Side-chain swaps in a minibinder against a Labilithrix CULT domain-containing protein

The target, a CULT domain-containing protein from Labilithrix, has the sequence: MDARTPERPSSSEAESDTRASEEPWVRCADCSAEIAPVAAAISVNGAHLHEFVNPSAITFVVRCFAQAPGAVGVGERSTTWTWFPGFAWEIELCRRCAAHVGWSFHGVSVFYGLIRDRLV

The starting minibinder has the sequence: QSLKDEILRKRLKRIINAVINKRLGRYRKYDLSDKEMKEYFLKNKEEVIEAIKSRNIDPALFFIFDEFVDRL

Predicted complex (target, then binder):
């Protein structure tokens, strides 16, 4: 415990650590573009993290967000094989580099499932 | 609408570059026109869907590309 306030590490060290620990964005792992605010993280069906397997046997670990302004939905919305009953999915690509970052889900509300491995 | 198409074009271009590089055993960046991109996609669908799957990308994207290419 640091009881000696006057003898703290230099302010430049504290500023660096503070900025790193307060990153407000979840970012594209490929290009670092801002994808979703950290504050937009939500739980859906009681969990923030979900593990899903698609019809092609690919496993995705997905984080849920209320907004993802750095992602662009492509194609048509579909209910086929949806992981969230009552919601139609749409593929979401990074707005900057077009990496596949997840899906949006459209039903009574809209939310985003972003692939954990594709975020930093 | 045009943002979606620009993003789809970018993603498809990168996948087709990967298919070409794998076939030729090299690592280059090809600046494909829409016509070249469409021709390669239609001629090499099997390799394109395999490139999508090997990158753990949802294969539904292949069908989105198919519709996009049809509009070019």
């Amino acid at each position: 415990m640091d009881a000696r306030t006057p003898e703290r590490p230099s302010s430049s060290e504290a500023e660096s650590d503070t900025r790193a620990s307060e990153e407000p964005w979840v970012r594209c792992a490929d290009c670092s573009a801002e994808i979703a605010p950290v504050a937009a993280a939500i739980s859906v069906n009681g969990a923030h993290l979900h593990e899903f397997v698609n019809p092609s046997a690919i496993t995705f670990v997905v984080r849920c967000f209320a907004q993802a302004p750095g992602a662009v939905g492509v194609g048509e919305r579909s209910t086929t094989w949806t992981w969230f009953p009552g919601f139609a999915w749409e593929i979401e690509l990074c707005r900057r580099c077009a990496a596949h970052v997840g899906w949006s889900f459209h039903g009574v509300s809209v939310f985003y499932g972003l692939i954990r491995d594709r975020l930093v | 609408q045009s943002l979606k198409d620009e993003i789809l074009r970018k993603r498809l271009k990168r996948i087709i570059n990967a298919v070409i590089n794998k076939r030729l055993g090299r690592y280059r960046k090809y600046d494909l026109s829409d016509k070249e991109m469409k021709e390669y996609f239609l001629k090499n669908k099997e390799e394109v869907i395999e490139a999508i799957k090997s990158r753990n990308i949802d294969p539904a994207l292949f069908f989105i590309f198919d519709e996009f290419v049809d509009r070019l």

All structures here are predicted, and every binding outcome is computed from them rather than measured.

Round 1 applies p.Leu8Tyr/p.Lys53Gln to the starting binder, the initial template, and is expected to reduce affinity sharply. In the template, Leu8 of the first helix rests on target Val74, while Lys53 of the second helix only grazes target Ser56 and Ile58. The variant has no reliable pose. Tyrosine may be too bulky beside Val74, but neither swap is tested alone.

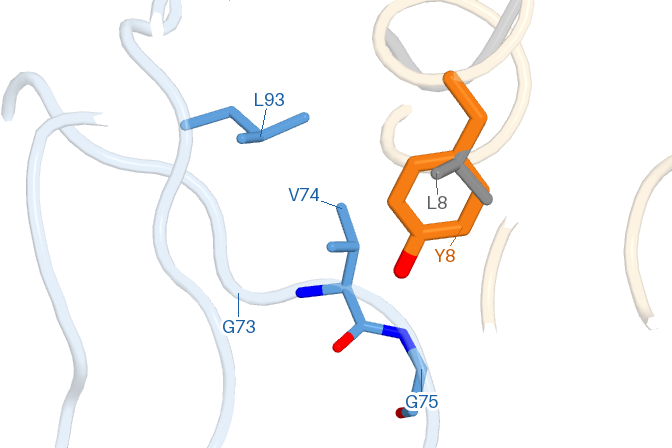
Binder p.Leu8Tyr, laid onto the earlier design's pose, with the old side chain gray, the new one orange and target Gly73, Val74, Gly75 and Leu93 blue. Here and below, any dashes link polar atoms that lie close in one sampled model; only those that persist from model to model count as bonds in the text.

Round 2, p.Lys4Asn/p.Asn56Trp, gives a much poorer predicted binder. Binder Lys4 forms a salt bridge with target Glu90, and the loop residue Asn56 lies against target Ile58 while its backbone hydrogen-bonds to target Arg118. Asparagine lacks lysine's charge and tryptophan could crowd the loop, though no dependable pose emerges to confirm either idea.

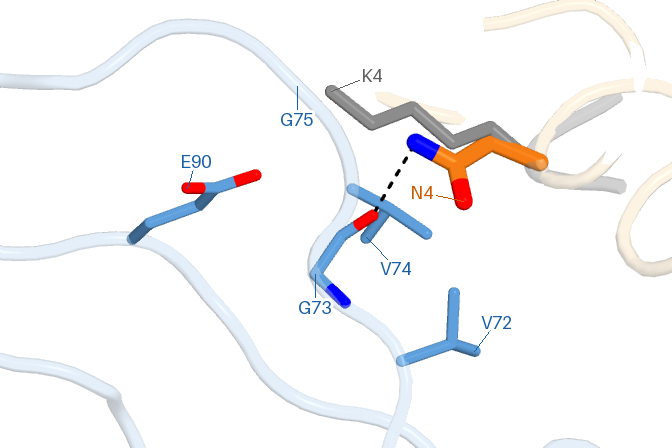
Binder p.Lys4Asn near target Val72, Val74 and Glu90.

In round 3, p.Ile7Phe/p.Arg11Ile falls far behind in the prediction. Binder Ile7 nestles among target Val72, Leu93, Arg95 and Ala98, and Arg11, a helical turn later, covers the same Leu93 and Ala98. The variant cannot be placed with confidence, perhaps because a rigid ring and a shorter, branched chain fit this patch badly.

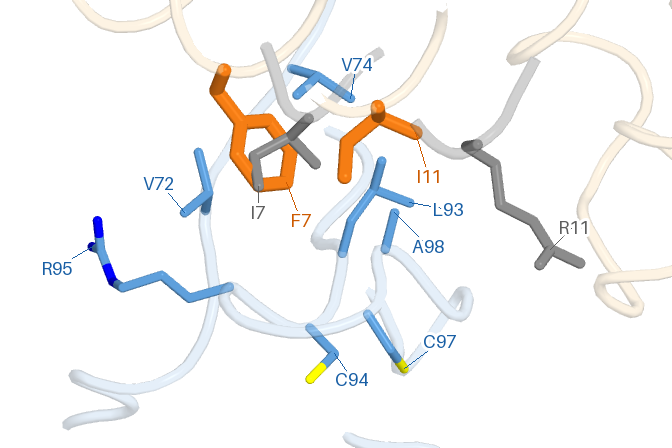
Binder p.Ile7Phe/p.Arg11Ile beside target Val72, Leu93, Arg95 and Ala98.

Round 4 introduces p.Asn56Lys/p.Glu67Lys, which is expected to enhance affinity and becomes the template. Binder Glu67, in the third helix, has no steady partner, whereas Lys67 forms a salt bridge with target Glu76. Lys56 keeps the contact with target Ile58, but its backbone bond to Arg118 goes, as does the bridge from binder Lys4 to target Glu90. The new charge pair is a plausible source of the gain, although it is not isolated.

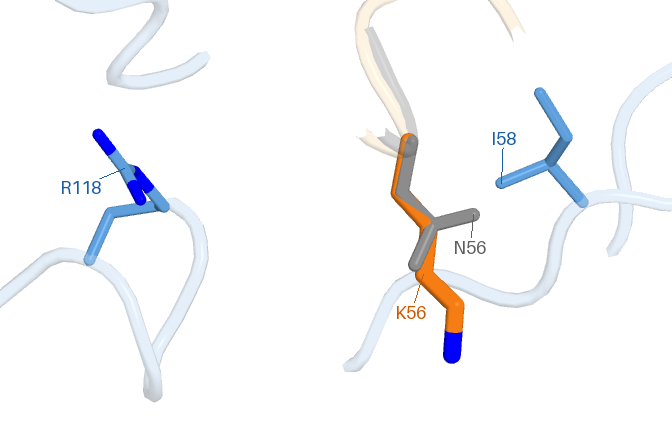
Binder p.Asn56Lys with target Ile58 and Arg118.

Round 5, p.Ile7Phe/p.Leu61Ile, brings a large predicted loss. Binder Phe7 touches target Val72 and Arg95 but gives up the Leu93 and Ala98 contacts of isoleucine, and binder Leu3 leaves Val72. In the third helix, Ile61 settles on target Ile91, which leucine only brushes, and binder Lys4 regains target Glu90. The aromatic ring seems the likelier problem, as it appears to unseat the first helix.

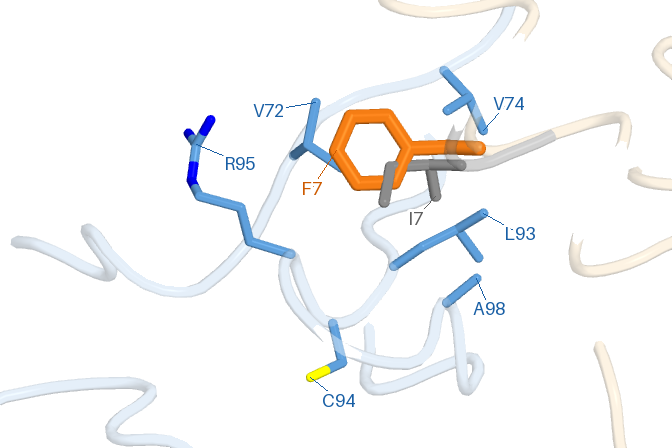
Binder p.Ile7Phe among target Val72, Leu93, Arg95 and Ala98.

For p.Lys10Leu/p.Asp58Leu in round 6, the predicted effect is strongly negative. Binder Leu10 stays on target Cys97 and Ala98 but cannot make lysine's hydrogen bond to the Arg96 backbone. The binder's loop residue Asp58 lies against target Ile91 and hydrogen-bonds to Trp103 and, through backbone, to His100. Leucine adds contact with target Phe60 but loses these bonds, and binder Lys56, Pro59 and Ala60 shed contacts too. Extra nonpolar surface seems a poor trade for polar anchoring here.

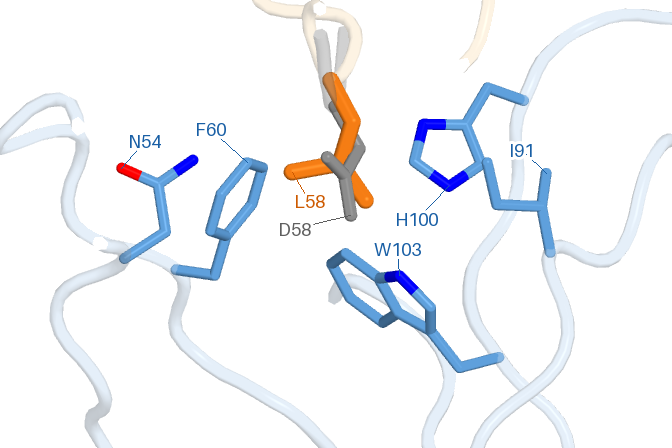
Binder p.Asp58Leu with target Phe60, Ile91, His100 and Trp103.

Round 7 tests p.Lys10Glu/p.Arg14Lys and leaves predicted affinity about the same, so the template is kept. Binder Lys14 preserves arginine's hydrogen bond to the backbone of target Cys97. Glu10 still rests on target Cys97 and Ala98 but lacks the bond to Arg96. That bond therefore looks dispensable, which points toward position 58 as the trouble in round 6.

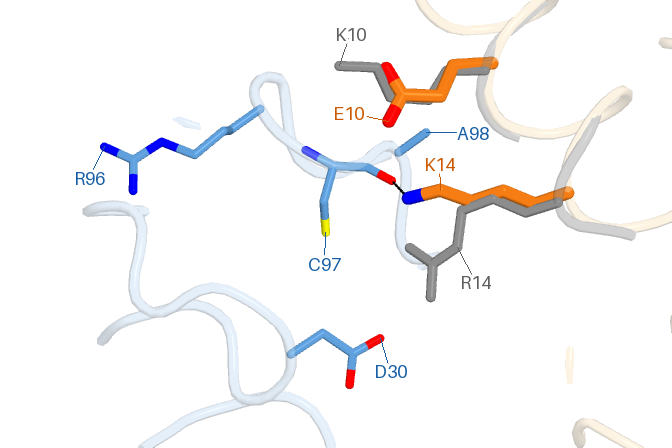
Binder p.Lys10Glu/p.Arg14Lys beside target Arg96, Cys97 and Ala98.

With p.Asp58Thr/p.Lys67Asn, round 8 yields a far poorer predicted binder. Binder Thr58 retains the packing and the backbone bond to target His100, but not the hydrogen bond to Trp103. The shorter, neutral Asn67 loses the salt bridge with target Glu76. Either missing polar link could account for the drop.

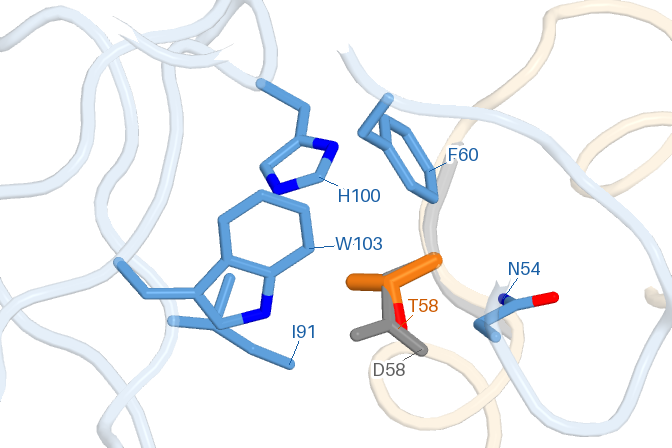
Binder p.Asp58Thr with target Ile91, His100 and Trp103.

Round 9, p.Leu3Lys/p.Lys4Glu, is expected to reduce affinity greatly. Binder position 3 trades a nonpolar contact with target Val72 for a positive charge near target Arg95, where repulsion is likely. Glu4 leans on target Val74, whereas lysine only skims Val72, Gly73 and Glu90. Farther away, binder Ile64 loses touch with target Gly75.

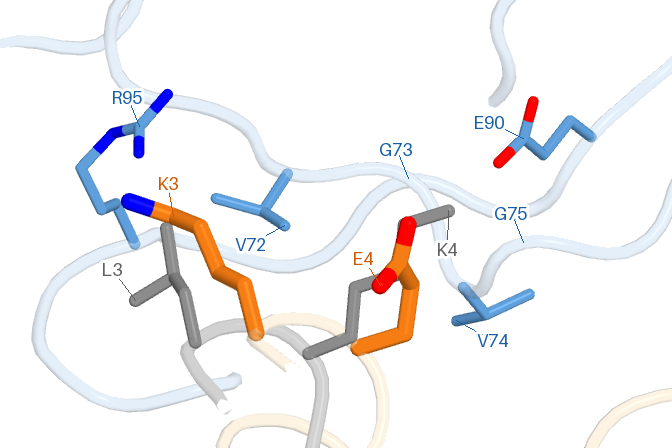
Binder p.Leu3Lys/p.Lys4Glu near target Val72, Val74, Glu90 and Arg95.

In round 10, p.Lys56Asn/p.Leu61Glu comes out well behind in the prediction. The restored binder Asn56 meets target Ile58 just as lysine does, while Glu61 sets a carboxylate against the hydrophobic target Ile91. Binder Asp58 loses its contact with Ile91 and its backbone bond to target His100, and binder Pro59 parts from target Ile58. A charge on this nonpolar surface probably unsettles the neighboring loop.

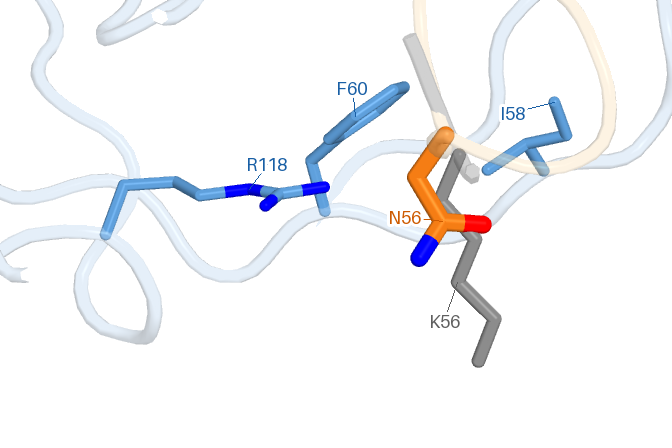
Binder p.Lys56Asn with target Ile58, Phe60 and Arg118.

Round 11 makes p.Lys4Phe/p.Lys10Trp, a large predicted loss. Aromatic rings replace flexible binder lysines, one at the fringe of target Val72, Gly73 and Glu90, the other along target Arg96, Cys97 and Ala98. Bulk may be responsible, but without a trustworthy pose there are no new contacts to explain the result.

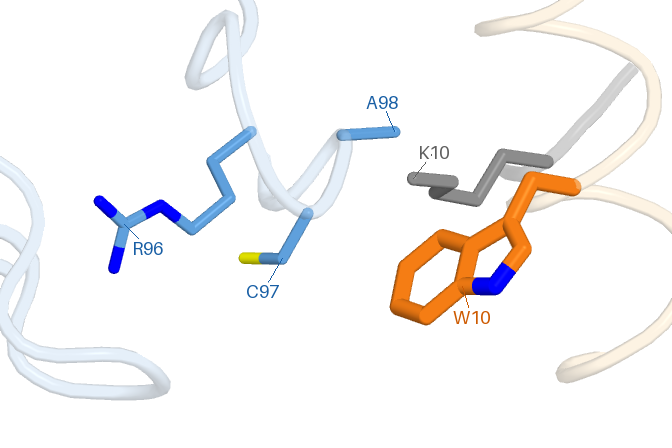
Binder p.Lys10Trp beside target Arg96, Cys97 and Ala98.

The predicted effect of p.Ile7Tyr/p.Asp58Val in round 12 is also strongly negative, and the pose is again uncertain. Binder Tyr7 brings a ring to the site by target Leu93, Arg95 and Ala98, as phenylalanine does. Val58 has no side-chain group to hydrogen-bond with target Trp103. Both echo earlier losses, and their shares cannot be separated.

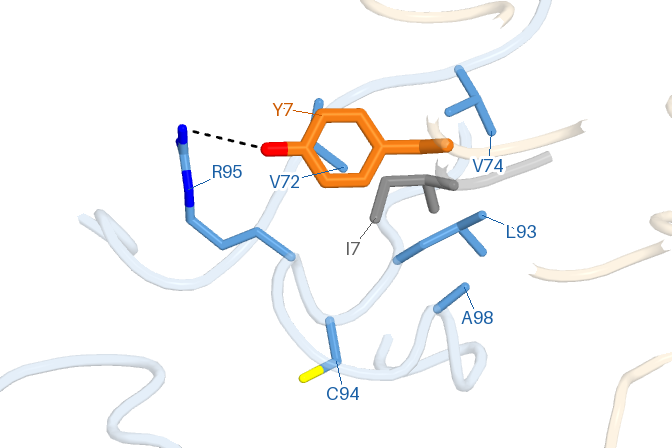
Binder p.Ile7Tyr among target Val72, Leu93, Arg95 and Ala98.

Round 13, p.Ile7Leu/p.Leu24Lys, comes out ahead in the prediction and becomes the template. Binder Leu7 keeps target Arg95 and Ala98 and exchanges Leu93 for Val72, while the backbone of binder Arg55 gains a hydrogen bond to target Arg118. Position 24, farther along the first helix, has no steady target contact before or after. Leucine may fit better by offering isoleucine's volume with different branching and a greater helix preference, though an indirect effect of Lys24 remains possible.

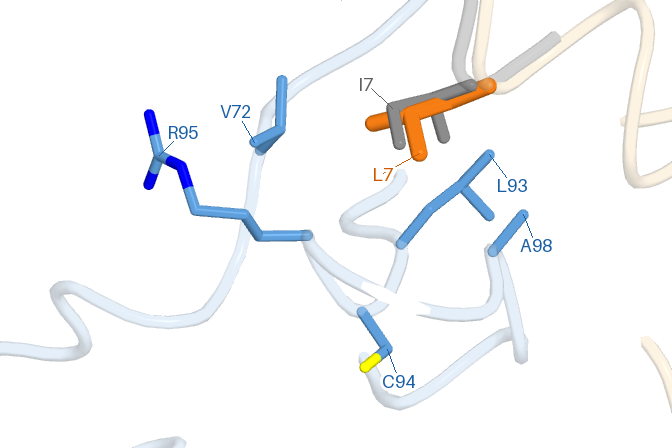
Binder p.Ile7Leu among target Val72, Leu93, Arg95 and Ala98.

Round 14 tries p.Lys53Tyr/p.Ile57Glu and gives a poorer predicted binder. Binder Tyr53 makes fuller contact with target Ser56 than lysine does. Glu57, in the loop, still lies against target His100, and binder Leu61 now reaches it too, but binder Asp58 loses its backbone bond to that histidine. Replacing a nonpolar side chain with a charged one may shift the loop.

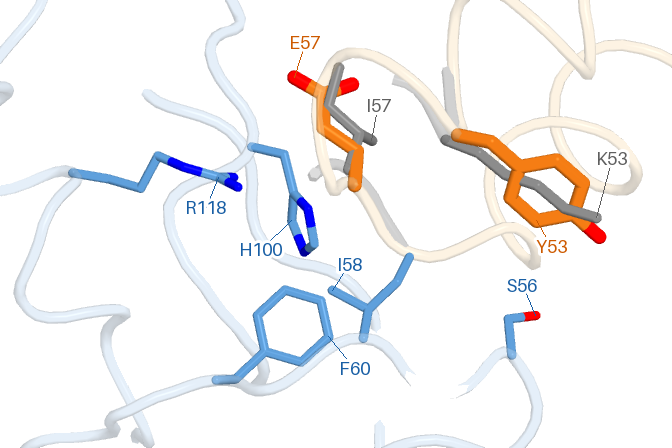
Binder p.Lys53Tyr/p.Ile57Glu with target Ser56, Ile58 and His100.

In round 15, p.Lys4Leu/p.Lys53Gln is expected to reduce affinity substantially. Binder Leu4 presses on target Val74, which lysine only brushes, and binder Lys10 loses target Ala98. Gln53 remains as marginal to target Ser56 and Ile58 as lysine is. These modest changes do not explain so large a drop.

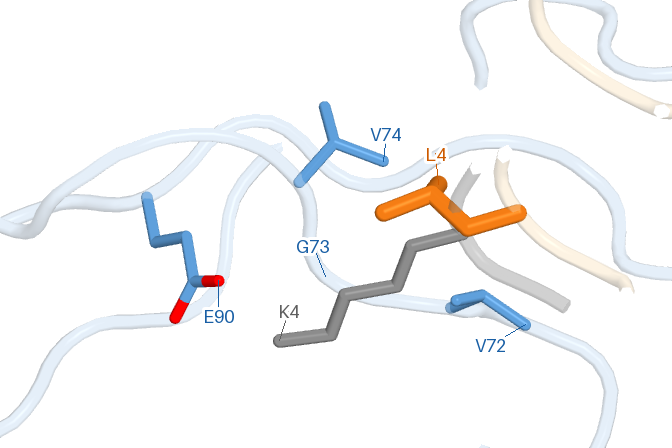
Binder p.Lys4Leu near target Val72, Val74 and Glu90.

Round 16, p.Asp58Glu/p.Ile64Met, produces a large predicted loss. Binder Glu58 keeps its charge and its backbone bond to target His100, but the longer side chain hydrogen-bonds to target Asn54 instead of Trp103. In the third helix, Met64 touches only target Gly75, giving up the hold of isoleucine on Val74 and Ile91. Shape and reach thus seem to matter even when the chemistry is conserved.

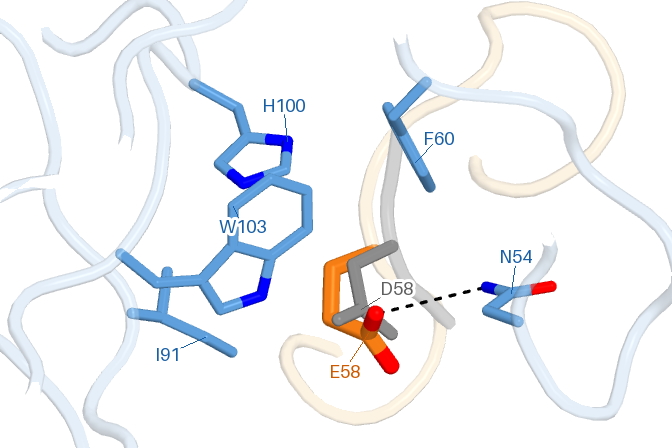
Binder p.Asp58Glu with target Asn54, Ile91, His100 and Trp103.

With p.Lys4Ala/p.Leu61Ile in round 17, predicted affinity is essentially unchanged and the template stays. Binder Ala4 skims target Val72, Gly73 and Val74, Ile61 rests on target Ile91 as leucine does, and binder Leu7 picks up target Leu93. The lysine at position 4 appears inessential, and the tolerance of Ile61 supports Phe7 as the cause of the loss in round 5.

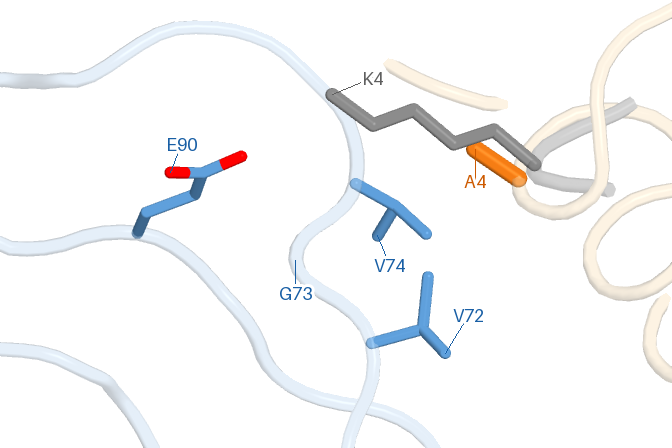
Binder p.Lys4Ala near target Val72, Gly73, Val74 and Glu90.

The best design overall is that of round 13, carrying p.Ile7Leu/p.Leu24Lys/p.Asn56Lys/p.Glu67Lys. It is a better predicted binder than the start and has a confidently modelled interface. Its sequence is: QSLKDELLRKRLKRIINAVINKRKGRYRKYDLSDKEMKEYFLKNKEEVIEAIKSRKIDPALFFIFDKFVDRL

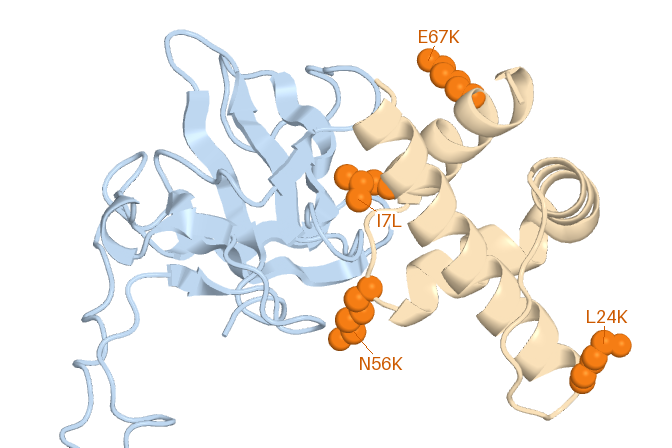
The final complex, with the target pale blue, the binder pale orange and the side chains that differ from the start as orange spheres.

The predictions favor aliphatic side chains at binder positions 3, 7 and 8, against target Val72, Val74 and the Arg95 to Ala98 stretch, with leucine at 7. Binder Lys10, Arg11 and Arg14 line that stretch, and Glu10 with Lys14 is tolerated. In the binder loop, they favor Ile57 against target His100 and especially Asp58, whose short carboxylate side chain hydrogen-bonds to target Trp103. The third helix does best with leucine or isoleucine at 61 and isoleucine at 64 over target Ile91, and with Lys67 opposite target Glu76.

Because the swaps come in pairs, individual blame is inferred. With that caveat, the predictions argue against aromatic rings at binder position 7, any of the tested replacements for Asp58, a positive charge at 3 near target Arg95, and acidic residues at 57 or 61. They also give no support to bulkier nonpolar residues at 4, 8 or 10.